# Nanobody substitutions against a bdelloid deoxynucleoside kinase domain

The target was a deoxynucleoside kinase domain-containing protein from Bdelloidea.

Target sequence: MLYNDPHRWGFTFQANAQMSLAKLHQQPAKAPVKVMERSIYSARYCFVENLYKNKILQPVEYEILKDCFEVLVSNDSCHLDLIVYLRTSPETCLERIKTRNRPEEHSITLDYLYQLHECHEQWLSSETRTMKTPVLIIDADQTREHVYSETNTHLINLASC

Starting nanobody, numbered sequentially along the chain: QVQLQESGGGVVGPGGSLRLACAFSGRTSSIHMIAWFRQTPGEERDFVAAINLLVDMTSYGDFVEGRFTITRDNAKNTVNLQMNFLKPEDTADYYCAAFDLYSLLPIPHYWGQGTQVTVSS

Modelled complex:
Amino acid sequence: MLYNDPHRWGFTFQANAQMSLAKLHQQPAKAPVKVMERSIYSARYCFVENLYKNKILQPVEYEILKDCFEVLVSNDSCHLDLIVYLRTSPETCLERIKTRNRPEEHSITLDYLYQLHECHEQWLSSETRTMKTPVLIIDADQTREHVYSETNTHLINLASC
Amino acid sequence: QVQLQESGGGVVGPGGSLRLACAFSGRTSSIHMIAWFRQTPGEERDFVAAINLLVDMTSYGDFVEGRFTITRDNAKNTVNLQMNFLKPEDTADYYCAAFDLYSLLPIPHYWGQGTQVTVSS
Repeated sequence: MLYNDPHRWGFTFQANAQMSLAKLHQQPAKAPVKVMERSIYSARYCFVENLYKNKILQPVEYEILKDCFEVLVSNDSCHLDLIVYLRTSPETCLERIKTRNRPEEHSITLDYLYQLHECHEQWLSSETRTMKTPVLIIDADQTREHVYSETNTHLINLASC
Repeated sequence: QVQLQESGGGVVGPGGSLRLACAFSGRTSSIHMIAWFRQTPGEERDFVAAINLLVDMTSYGDFVEGRFTITRDNAKNTVNLQMNFLKPEDTADYYCAAFDLYSLLPIPHYWGQGTQVTVSS
């Protein structure tokens, strides 16, 4: 959790994350395709939403983060051509977290992972989602080698256009 | 695979100054924020200061009261904490921490070993 006052620091960390991701979106691509591990949209639709649902963000903090997001994405610098969603079950996520055994992740619960999973499904699989960016869903419950091979196959097909 | 190393701790009288440094190395491309925390025995770590490495925004814990300044050295992957007007209450182990932008949790992902600061009367 956030140290000594999670309700105080949830907003601070998310505001910093939005600024950092916006800066990374603005950086010029060094190659024909720019790949980001996460985008400002994941911070907004998954992590900010989850913190609000868990009452870690006060209503005014949530509204501020939503407003800041809209300002930051109002120009073309944050545009995405494709989202690759590596869909993993919460159970598989928990096993992978335990296997890599990072001390800071010891407090992660299955319930928390279900909440994040639900946010991702609503953002990326809902017919009512507000983003029109194409989404490529990859089954990431499989081994890393299979996930890598499947992802590369789809990316090669896109590049052949 | 990020390594953090604190330095600059020591003993100083009340009202004195110390400058802590946090050197970070390794796979730092996803590190977007460096923070200082402090801990007294038997207590949880308390937030001291943070700096966003991409936009140079800083933040401070309430108890700092303008006495500390966090800065970074762009040339050396080092973040410094200048501590002025030190009080006995500032006696603690000081830890540098790094935040990975892509983490599942909004918490520090990497920690240094800590450096002791003692303010003695």

All structures and binding effects described here were computed rather than measured and, however plausible, remain predictions.

## 1. His109 to Lys

The first candidate changed His109 in the binder's CDR3, which lay against target Glu104, to Lys. In the prediction, this substitution seemed to help binding, and it became the baseline.

Lys109 kept the contact with Glu104, although it also came near the like-charged target Arg102. Elsewhere, binder Met33 and Phe99 reached target Trp9, and the backbone of binder Tyr60 formed a hydrogen bond to target Arg8. A flexible, positive side chain may suit the neighboring glutamate enough to offset the arginine, but no salt bridge was evident.

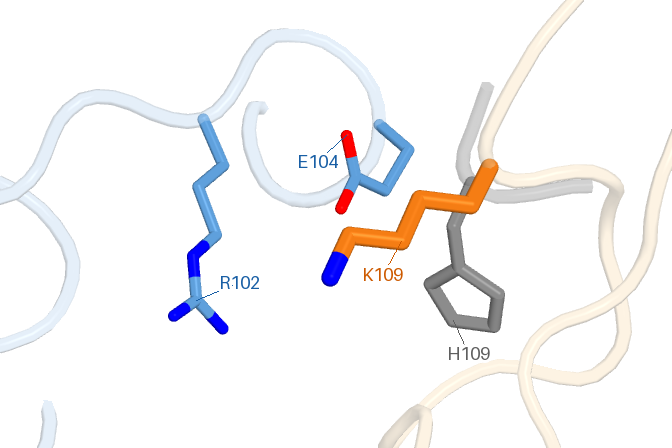
His109 to Lys near target Arg102 and Glu104, with the old side chain in gray, the new one in orange and target residues in blue. Here and below, any dashes link polar atoms that lie close in one sampled model; the text counts only contacts that most of the models share.

## 2. His32 to Ser

His32 in CDR1, which packed against Asn16 and Ser20 on a target helix and hydrogen-bonded to Ser20, was replaced with Ser. Predicted affinity went down, and the baseline was retained.

Ser32 only grazed Ser20, and the nanobody shifted on the target. Binder Tyr102 gained contact with target Leu21 and Leu24, while binder Asp46 lost its hydrogen bond to target Asn4. Serine was probably too short to supply the packing and hydrogen bonding that the histidine ring combined.

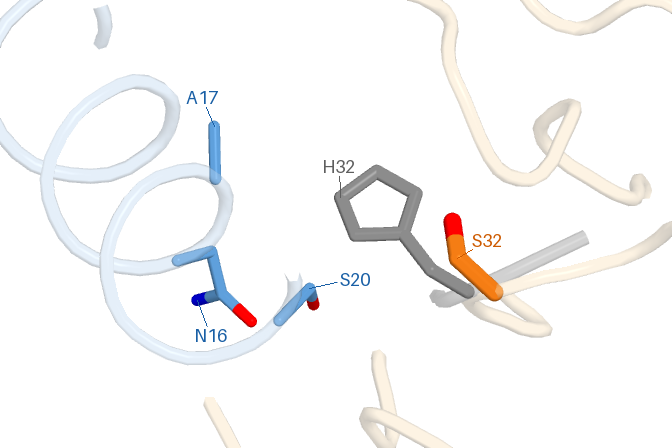
His32 to Ser, with target Asn16, Ala17 and Ser20.

## 3. Leu101 to Trp

Leu101 in CDR3 rested on Ser20, Leu21 and Leu24 of the same target helix and was changed to Trp. The computed effect on binding was a large decrease, so the substitution was dropped.

No reliable bound arrangement emerged, leaving no new contacts to examine. The rigid indole may have been too bulky for a space that accommodated leucine.

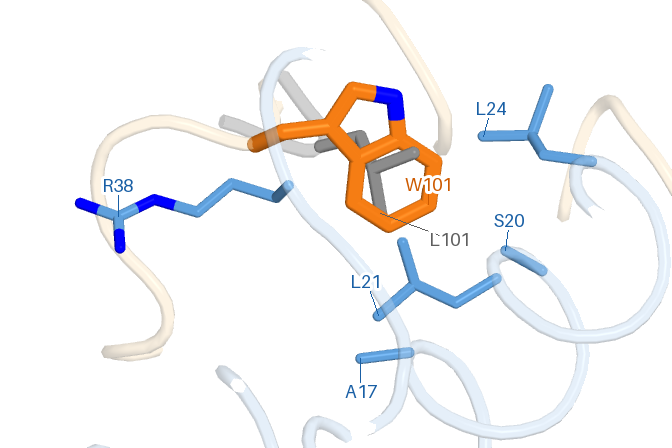
Leu101 to Trp, with target Ala17, Ser20, Leu21, Leu24 and Arg38.

## 4. Pro106 to Thr

Pro106 in CDR3, which lay against target Phe13, was changed to Thr. The substitution appeared to improve modelled binding and was carried into the baseline alongside Lys109.

Thr106 contacted target Gly10, Phe13, Gln14 and Leu51, and its backbone hydrogen-bonded to target Tyr3. Binder Met33 and Phe37 also settled against Phe13, although the bond from binder Tyr60 to target Arg8 disappeared. Unlike proline, threonine has a backbone NH and allows more backbone rotation, which may have let this version of the loop fit more closely.

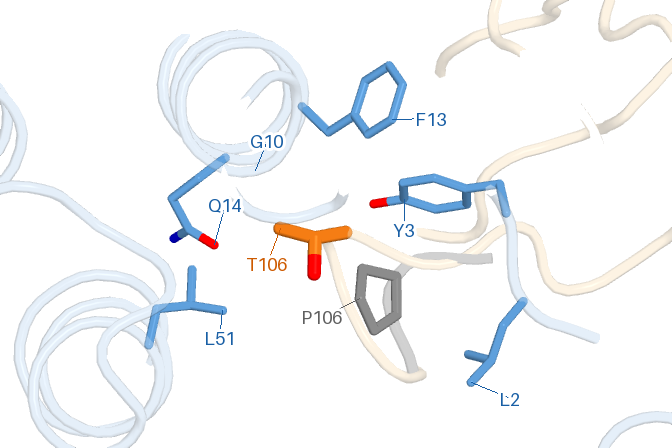
Pro106 to Thr, with target Leu2, Tyr3, Gly10, Phe13, Gln14 and Leu51.

## 5. Phe99 to Trp

Phe99 in CDR3, another partner of target Phe13, was replaced with Trp. Predicted affinity fell sharply, and the baseline kept Phe99.

The complex could not be modelled with confidence. Several binder side chains already converged on Phe13, so there may have been no room for a larger ring system, even though aromatic character was preserved.

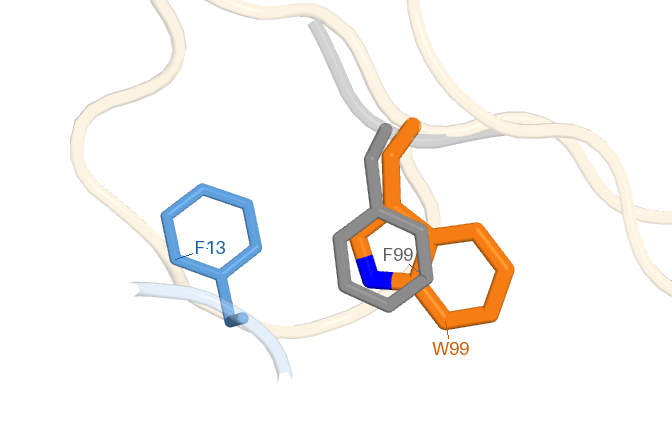
Phe99 to Trp, with target Phe13.

## 6. Tyr102 to Phe

Tyr102 in CDR3, which lay along the target loop residues Glu37 and Arg38, was changed to Phe. The predicted change in binding was negligible, and the baseline stood.

Phe102 touched the same residues, and binder Leu105 picked up a contact with target Gln14. Because phenylalanine lacks only the hydroxyl of tyrosine, the ring probably supplied the useful interaction here.

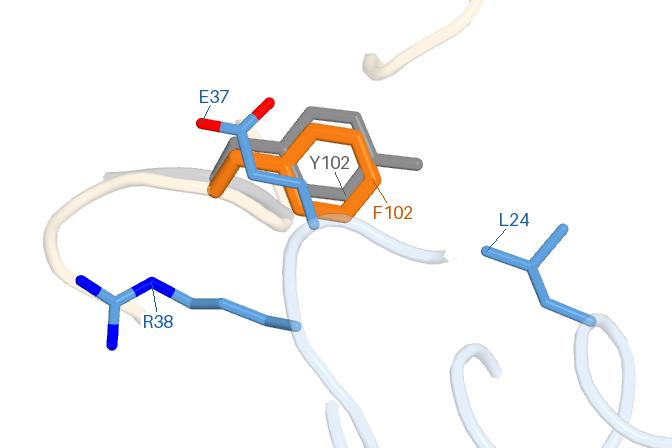
Tyr102 to Phe, with target Leu24, Glu37 and Arg38.

## 7. Phe99 to Thr and Leu101 to Ile

This candidate combined Phe99 to Thr with Leu101 to Ile in CDR3. Phe99 had contacted target Phe13, while Leu101 had covered target Ala17, Ser20, Leu21 and Leu24 and made a backbone hydrogen bond to target Arg38. Together the substitutions seemed to hurt predicted binding, and neither was kept.

Thr99 touched Trp9 and Phe13 of the target, and Ile101 lost both Ala17 and the bond to Arg38. Binder Phe37 and Phe47 came away from Phe13, while Met33, Ala35 and Phe37 met Trp9. Removing the ring at 99 may have loosened the aromatic cluster, or isoleucine's branching may have fitted the helix less well. The two effects could not be separated.

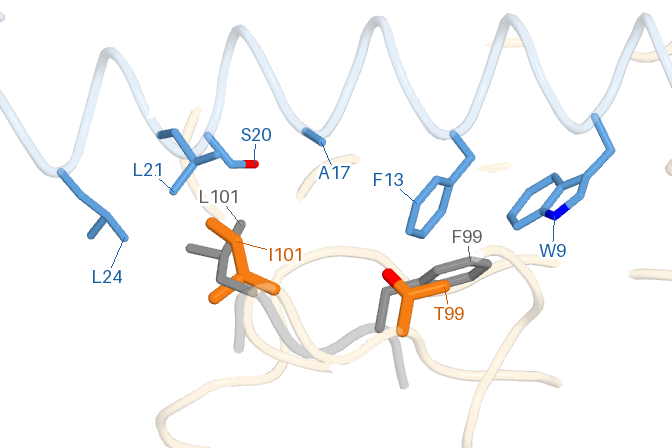
Phe99 to Thr and Leu101 to Ile, with target Trp9, Phe13, Ala17, Ser20, Leu21 and Leu24.

## 8. Leu101 to Glu

Binder Leu101, with its contacts from Ala17 to Leu24 on the target helix and its backbone bond to target Arg38, was next changed to Glu. Computed affinity dropped steeply, and the baseline was unchanged.

Glu101 retained only the contact with Leu24, and Val55 and Met57 in CDR2 lost touch with target Met19. A carboxylate is costly to bury against a mostly nonpolar surface. With the earlier variants, this suggested that the site required both hydrophobicity and a shape close to that of leucine.

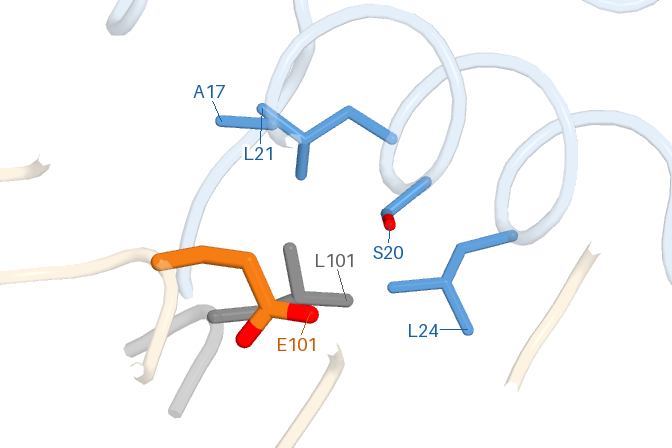
Leu101 to Glu, with target Ala17, Ser20, Leu21 and Leu24.

## 9. Thr58 to Ile and Lys109 to Ser

Thr58 in CDR2, which had no consistent target contact, was changed to Ile, and Lys109 in CDR3, beside target Glu104 and Arg102, to Ser. The pair produced no clear change in predicted binding and was not adopted.

Ile58 also stayed clear of the target. Ser109 scarcely reached Glu104 but removed the like-charge pairing with Arg102. In the framework, Arg45 moved from target Met1 to Tyr3, and Trp111 left Met1. Lost packing and relieved repulsion may have cancelled at 109, so a positive charge there did not appear essential.

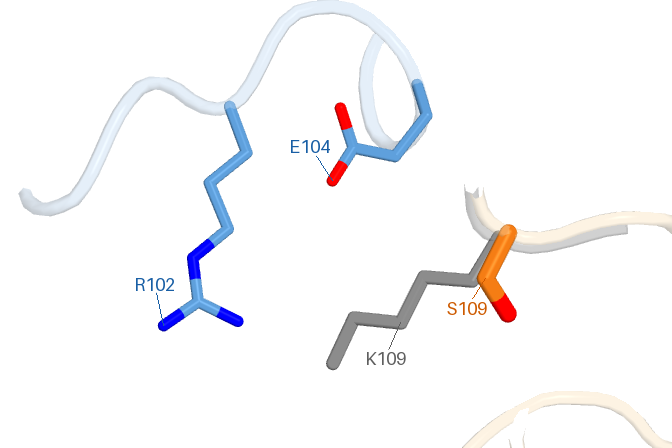
Lys109 to Ser, with target Arg102 and Glu104.

## 10. Ser103 to Gly

Ser103 in CDR3, in only marginal contact with target Arg38 and Phe47, was replaced with Gly. In the model, the substitution seemed to do essentially nothing for binding, and Ser103 stayed.

The Gly103 backbone hydrogen-bonded to Arg38, and binder Leu105 reached target Gln14. Glycine's flexibility may have allowed the new bond while making the loop more costly to order.

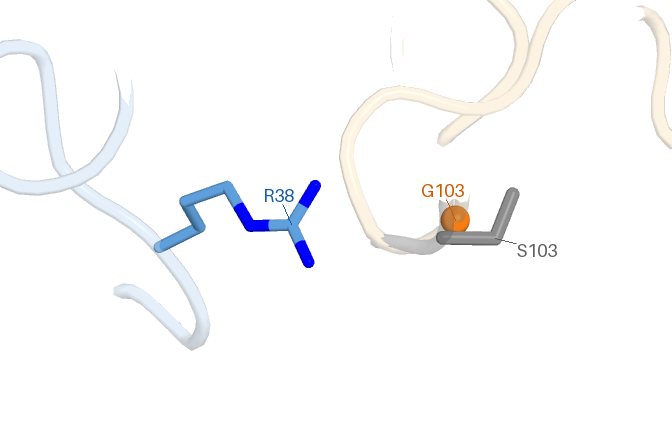
Ser103 to Gly, with target Arg38.

## 11. Leu54 to Phe and Leu105 to Tyr

Leu54 in CDR2, lying on target Ser20, Lys23 and Leu24, was changed to Phe. Leu105 in CDR3, lying on target Ala17, Ala43 and Phe47, was changed to Tyr in the same candidate. Predicted affinity stayed about level, and the baseline was retained.

Both aromatic residues kept the partners of the leucines they replaced, and Tyr105 added target Gln14. Binder Leu101, however, lost its contact with Ala17 and its backbone bond to Arg38. Gains and losses may have balanced, and neither substitution could be called neutral by itself.

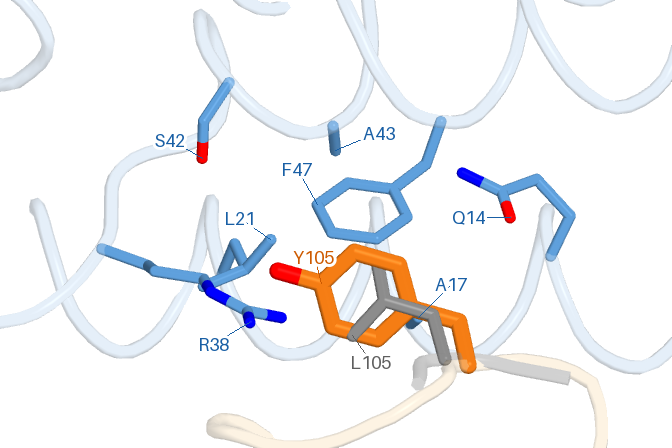
Leu105 to Tyr, with target Gln14, Ala17, Leu21, Arg38, Ser42, Ala43 and Phe47.

## 12. Thr106 to Pro and Ile107 to Leu

In CDR3, Thr106 was returned to Pro and Ile107 was changed to Leu. Thr106 had bonded through its backbone to target Tyr3 and touched Gly10, Phe13, Gln14 and Leu51, whereas Ile107 had only brushed target Met1, Leu2 and Tyr3. The computed effect on binding was an increase, and this candidate became the baseline, with Lys109 retained.

Pro106 contacted only Leu51, but Leu107 packed against Leu2 and Tyr3. Binder Leu104 and Leu105 met target Ile108, and the Leu104 backbone bonded to target Tyr112. Binder Leu101 lost its bond to Arg38, and Leu105 left Ala17.

This sequence differed from candidate 1 only at 107 and outperformed a design that had already surpassed that candidate, so Leu107 was beneficial when proline preceded it. Branching farther from the backbone probably helped leucine reach the target's N-terminal segment. Whether restoring proline itself helped was unresolved.

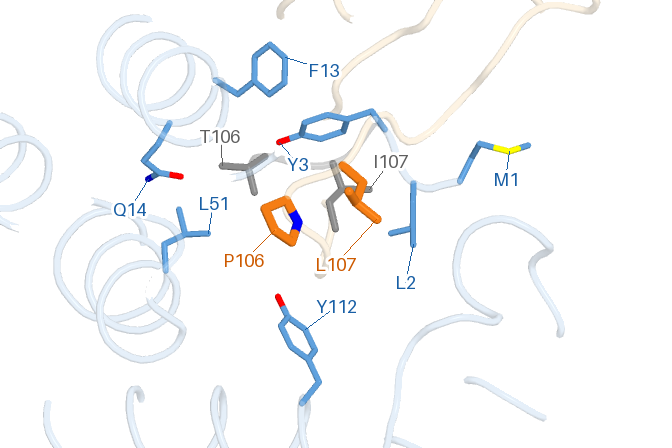
Thr106 to Pro and Ile107 to Leu, with target Met1, Leu2, Tyr3, Phe13, Gln14, Leu51 and Tyr112.

## 13. Ser103 to Gly

Ser103 to Gly was repeated on the new baseline, where the serine still made only glancing contact with target Arg38 and Phe47. It again seemed to make no difference to predicted binding and was not kept.

Gly103 formed the same backbone bond to Arg38, and the backbone of framework Glu44 bonded to target Asn4. The agreement between the two backgrounds suggested that the serine side chain contributed little, and that an added hydrogen bond need not bring a net gain.

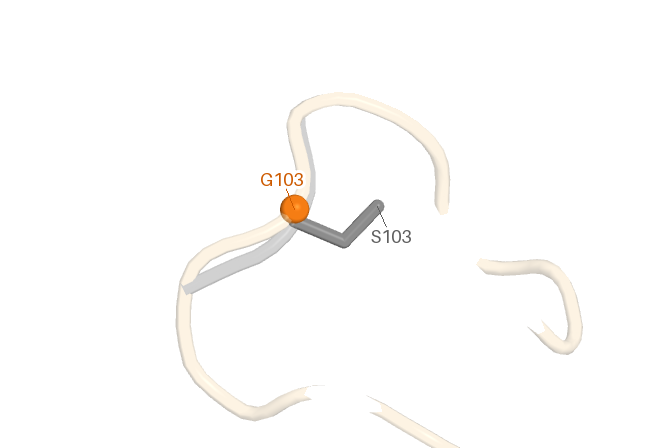
Close-up of Ser103 to Gly, with no target residue near enough to be drawn.

## 14. Asn52 to Gln and Leu101 to Tyr

Asn52 in CDR2 was changed to Gln, and Leu101 in CDR3 to Tyr. Asn52 had hydrogen-bonded to target Ser20 and to both the side chain and backbone of target Asn16, while Leu101 had covered Ala17, Ser20, Leu21 and Leu24. Predicted affinity was far lower, and both substitutions were discarded.

The prediction gave no dependable placement of the nanobody. Tyrosine may have crowded position 101, as suspected for tryptophan, and glutamine's extra methylene may have displaced the bonding amide. Either could have been responsible.

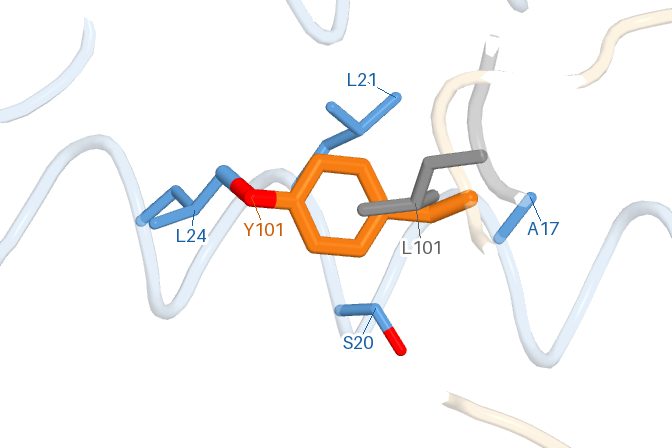
Leu101 to Tyr, with target Ala17, Ser20, Leu21 and Leu24.

## 15. His32 to Asn

His32 in CDR1, now against target Asn16, Ala17 and Ser20 and hydrogen-bonded to the last, was replaced with Asn. The modelled change in binding was a large decrease, and the baseline kept His32.

Asn32 preserved the bond and contact with Ser20 but lost Asn16 and Ala17. Binder Met33 and Phe37 also left target Phe13, with Phe37 meeting Trp9 instead. As with serine, the smaller residue covered less of the helix, suggesting that the ring's packing mattered and that the hydrogen bond alone was insufficient.

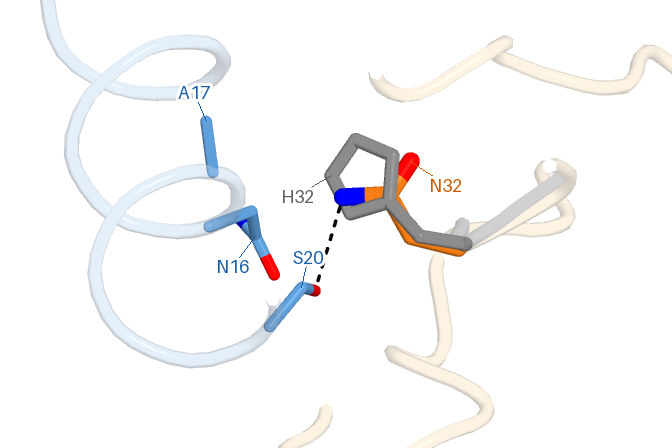
His32 to Asn, with target Asn16, Ala17 and Ser20.

## 16. Leu54 to Phe

Leu54 in CDR2, still on target Ser20, Lys23 and Leu24, was changed to Phe, this time alone. The substitution seemed to hurt predicted binding severely and was not adopted.

Phe54 touched the same residues, and binder Pro106 gained target Phe13. In the framework, Phe37 lost Phe13, Glu44 lost target Asn4, and Arg45 lost its main-chain hydrogen bond with Asn4. The local contacts did not explain so large a decline. Candidate 11 had tolerated Phe54 alongside Tyr105 and different residues at 106 and 107, so its effect may depend on how CDR3 seats the nanobody.

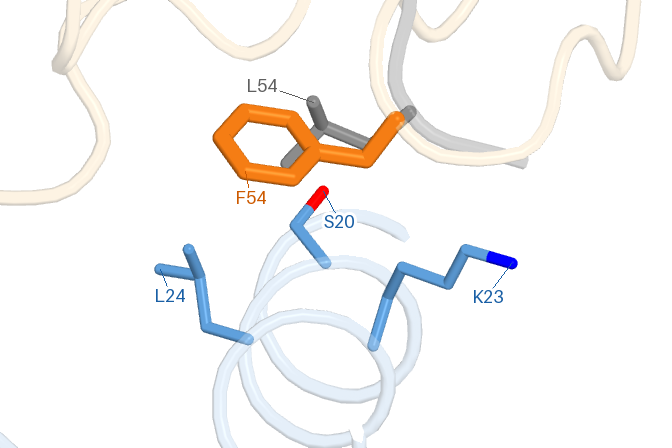
Leu54 to Phe, with target Ser20, Lys23 and Leu24.

## Final design and target preferences

Candidate 12 was the best design overall, with far better predicted binding than the starting nanobody and a confidently modelled interface. Its net substitutions were Ile107 to Leu and His109 to Lys.

Final sequence: QVQLQESGGGVVGPGGSLRLACAFSGRTSSIHMIAWFRQTPGEERDFVAAINLLVDMTSYGDFVEGRFTITRDNAKNTVNLQMNFLKPEDTADYYCAAFDLYSLLPLPKYWGQGTQVTVSS

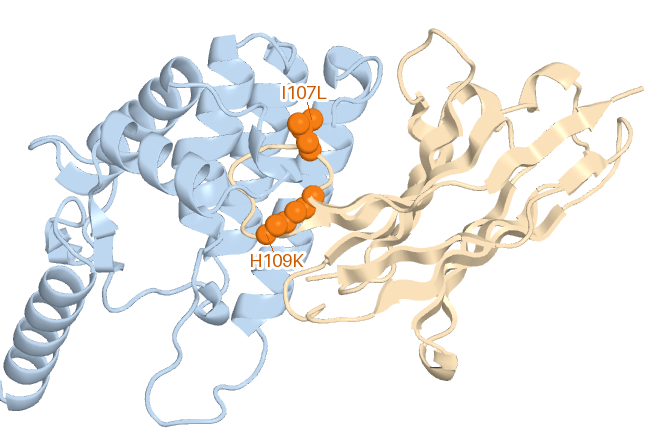
The final complex, with the target in pale blue, the binder in pale orange and the side chains that differ from the start as orange spheres.

The predictions favored a close fit along the target helix from Trp9 to Leu24. On the binder, this meant a medium-sized aromatic at Phe99 against target Phe13, a ring able to pack and hydrogen-bond at His32, and a leucine-shaped hydrophobe at 101. The short amide of Asn52 bonded to the same helix, though it was never varied alone, and leucine was the safer residue at 54.

Beyond that helix, the predictions favored binder Leu107 against target Leu2 and Tyr3, and Lys over His at 109 beside target Glu104. Either Tyr or Phe served at 102, and either Ser or Gly at 103. Binder Leu104 and Leu105 met target Ile108 and Tyr112, while framework contacts, including those to target Asn4 and the salt bridge from binder Asp62 to target Arg8, persisted untested. The changes the predictions most clearly disfavored were larger rings at 99 or 101, a negative charge at 101, smaller polar residues at 32, and Phe54 on its own.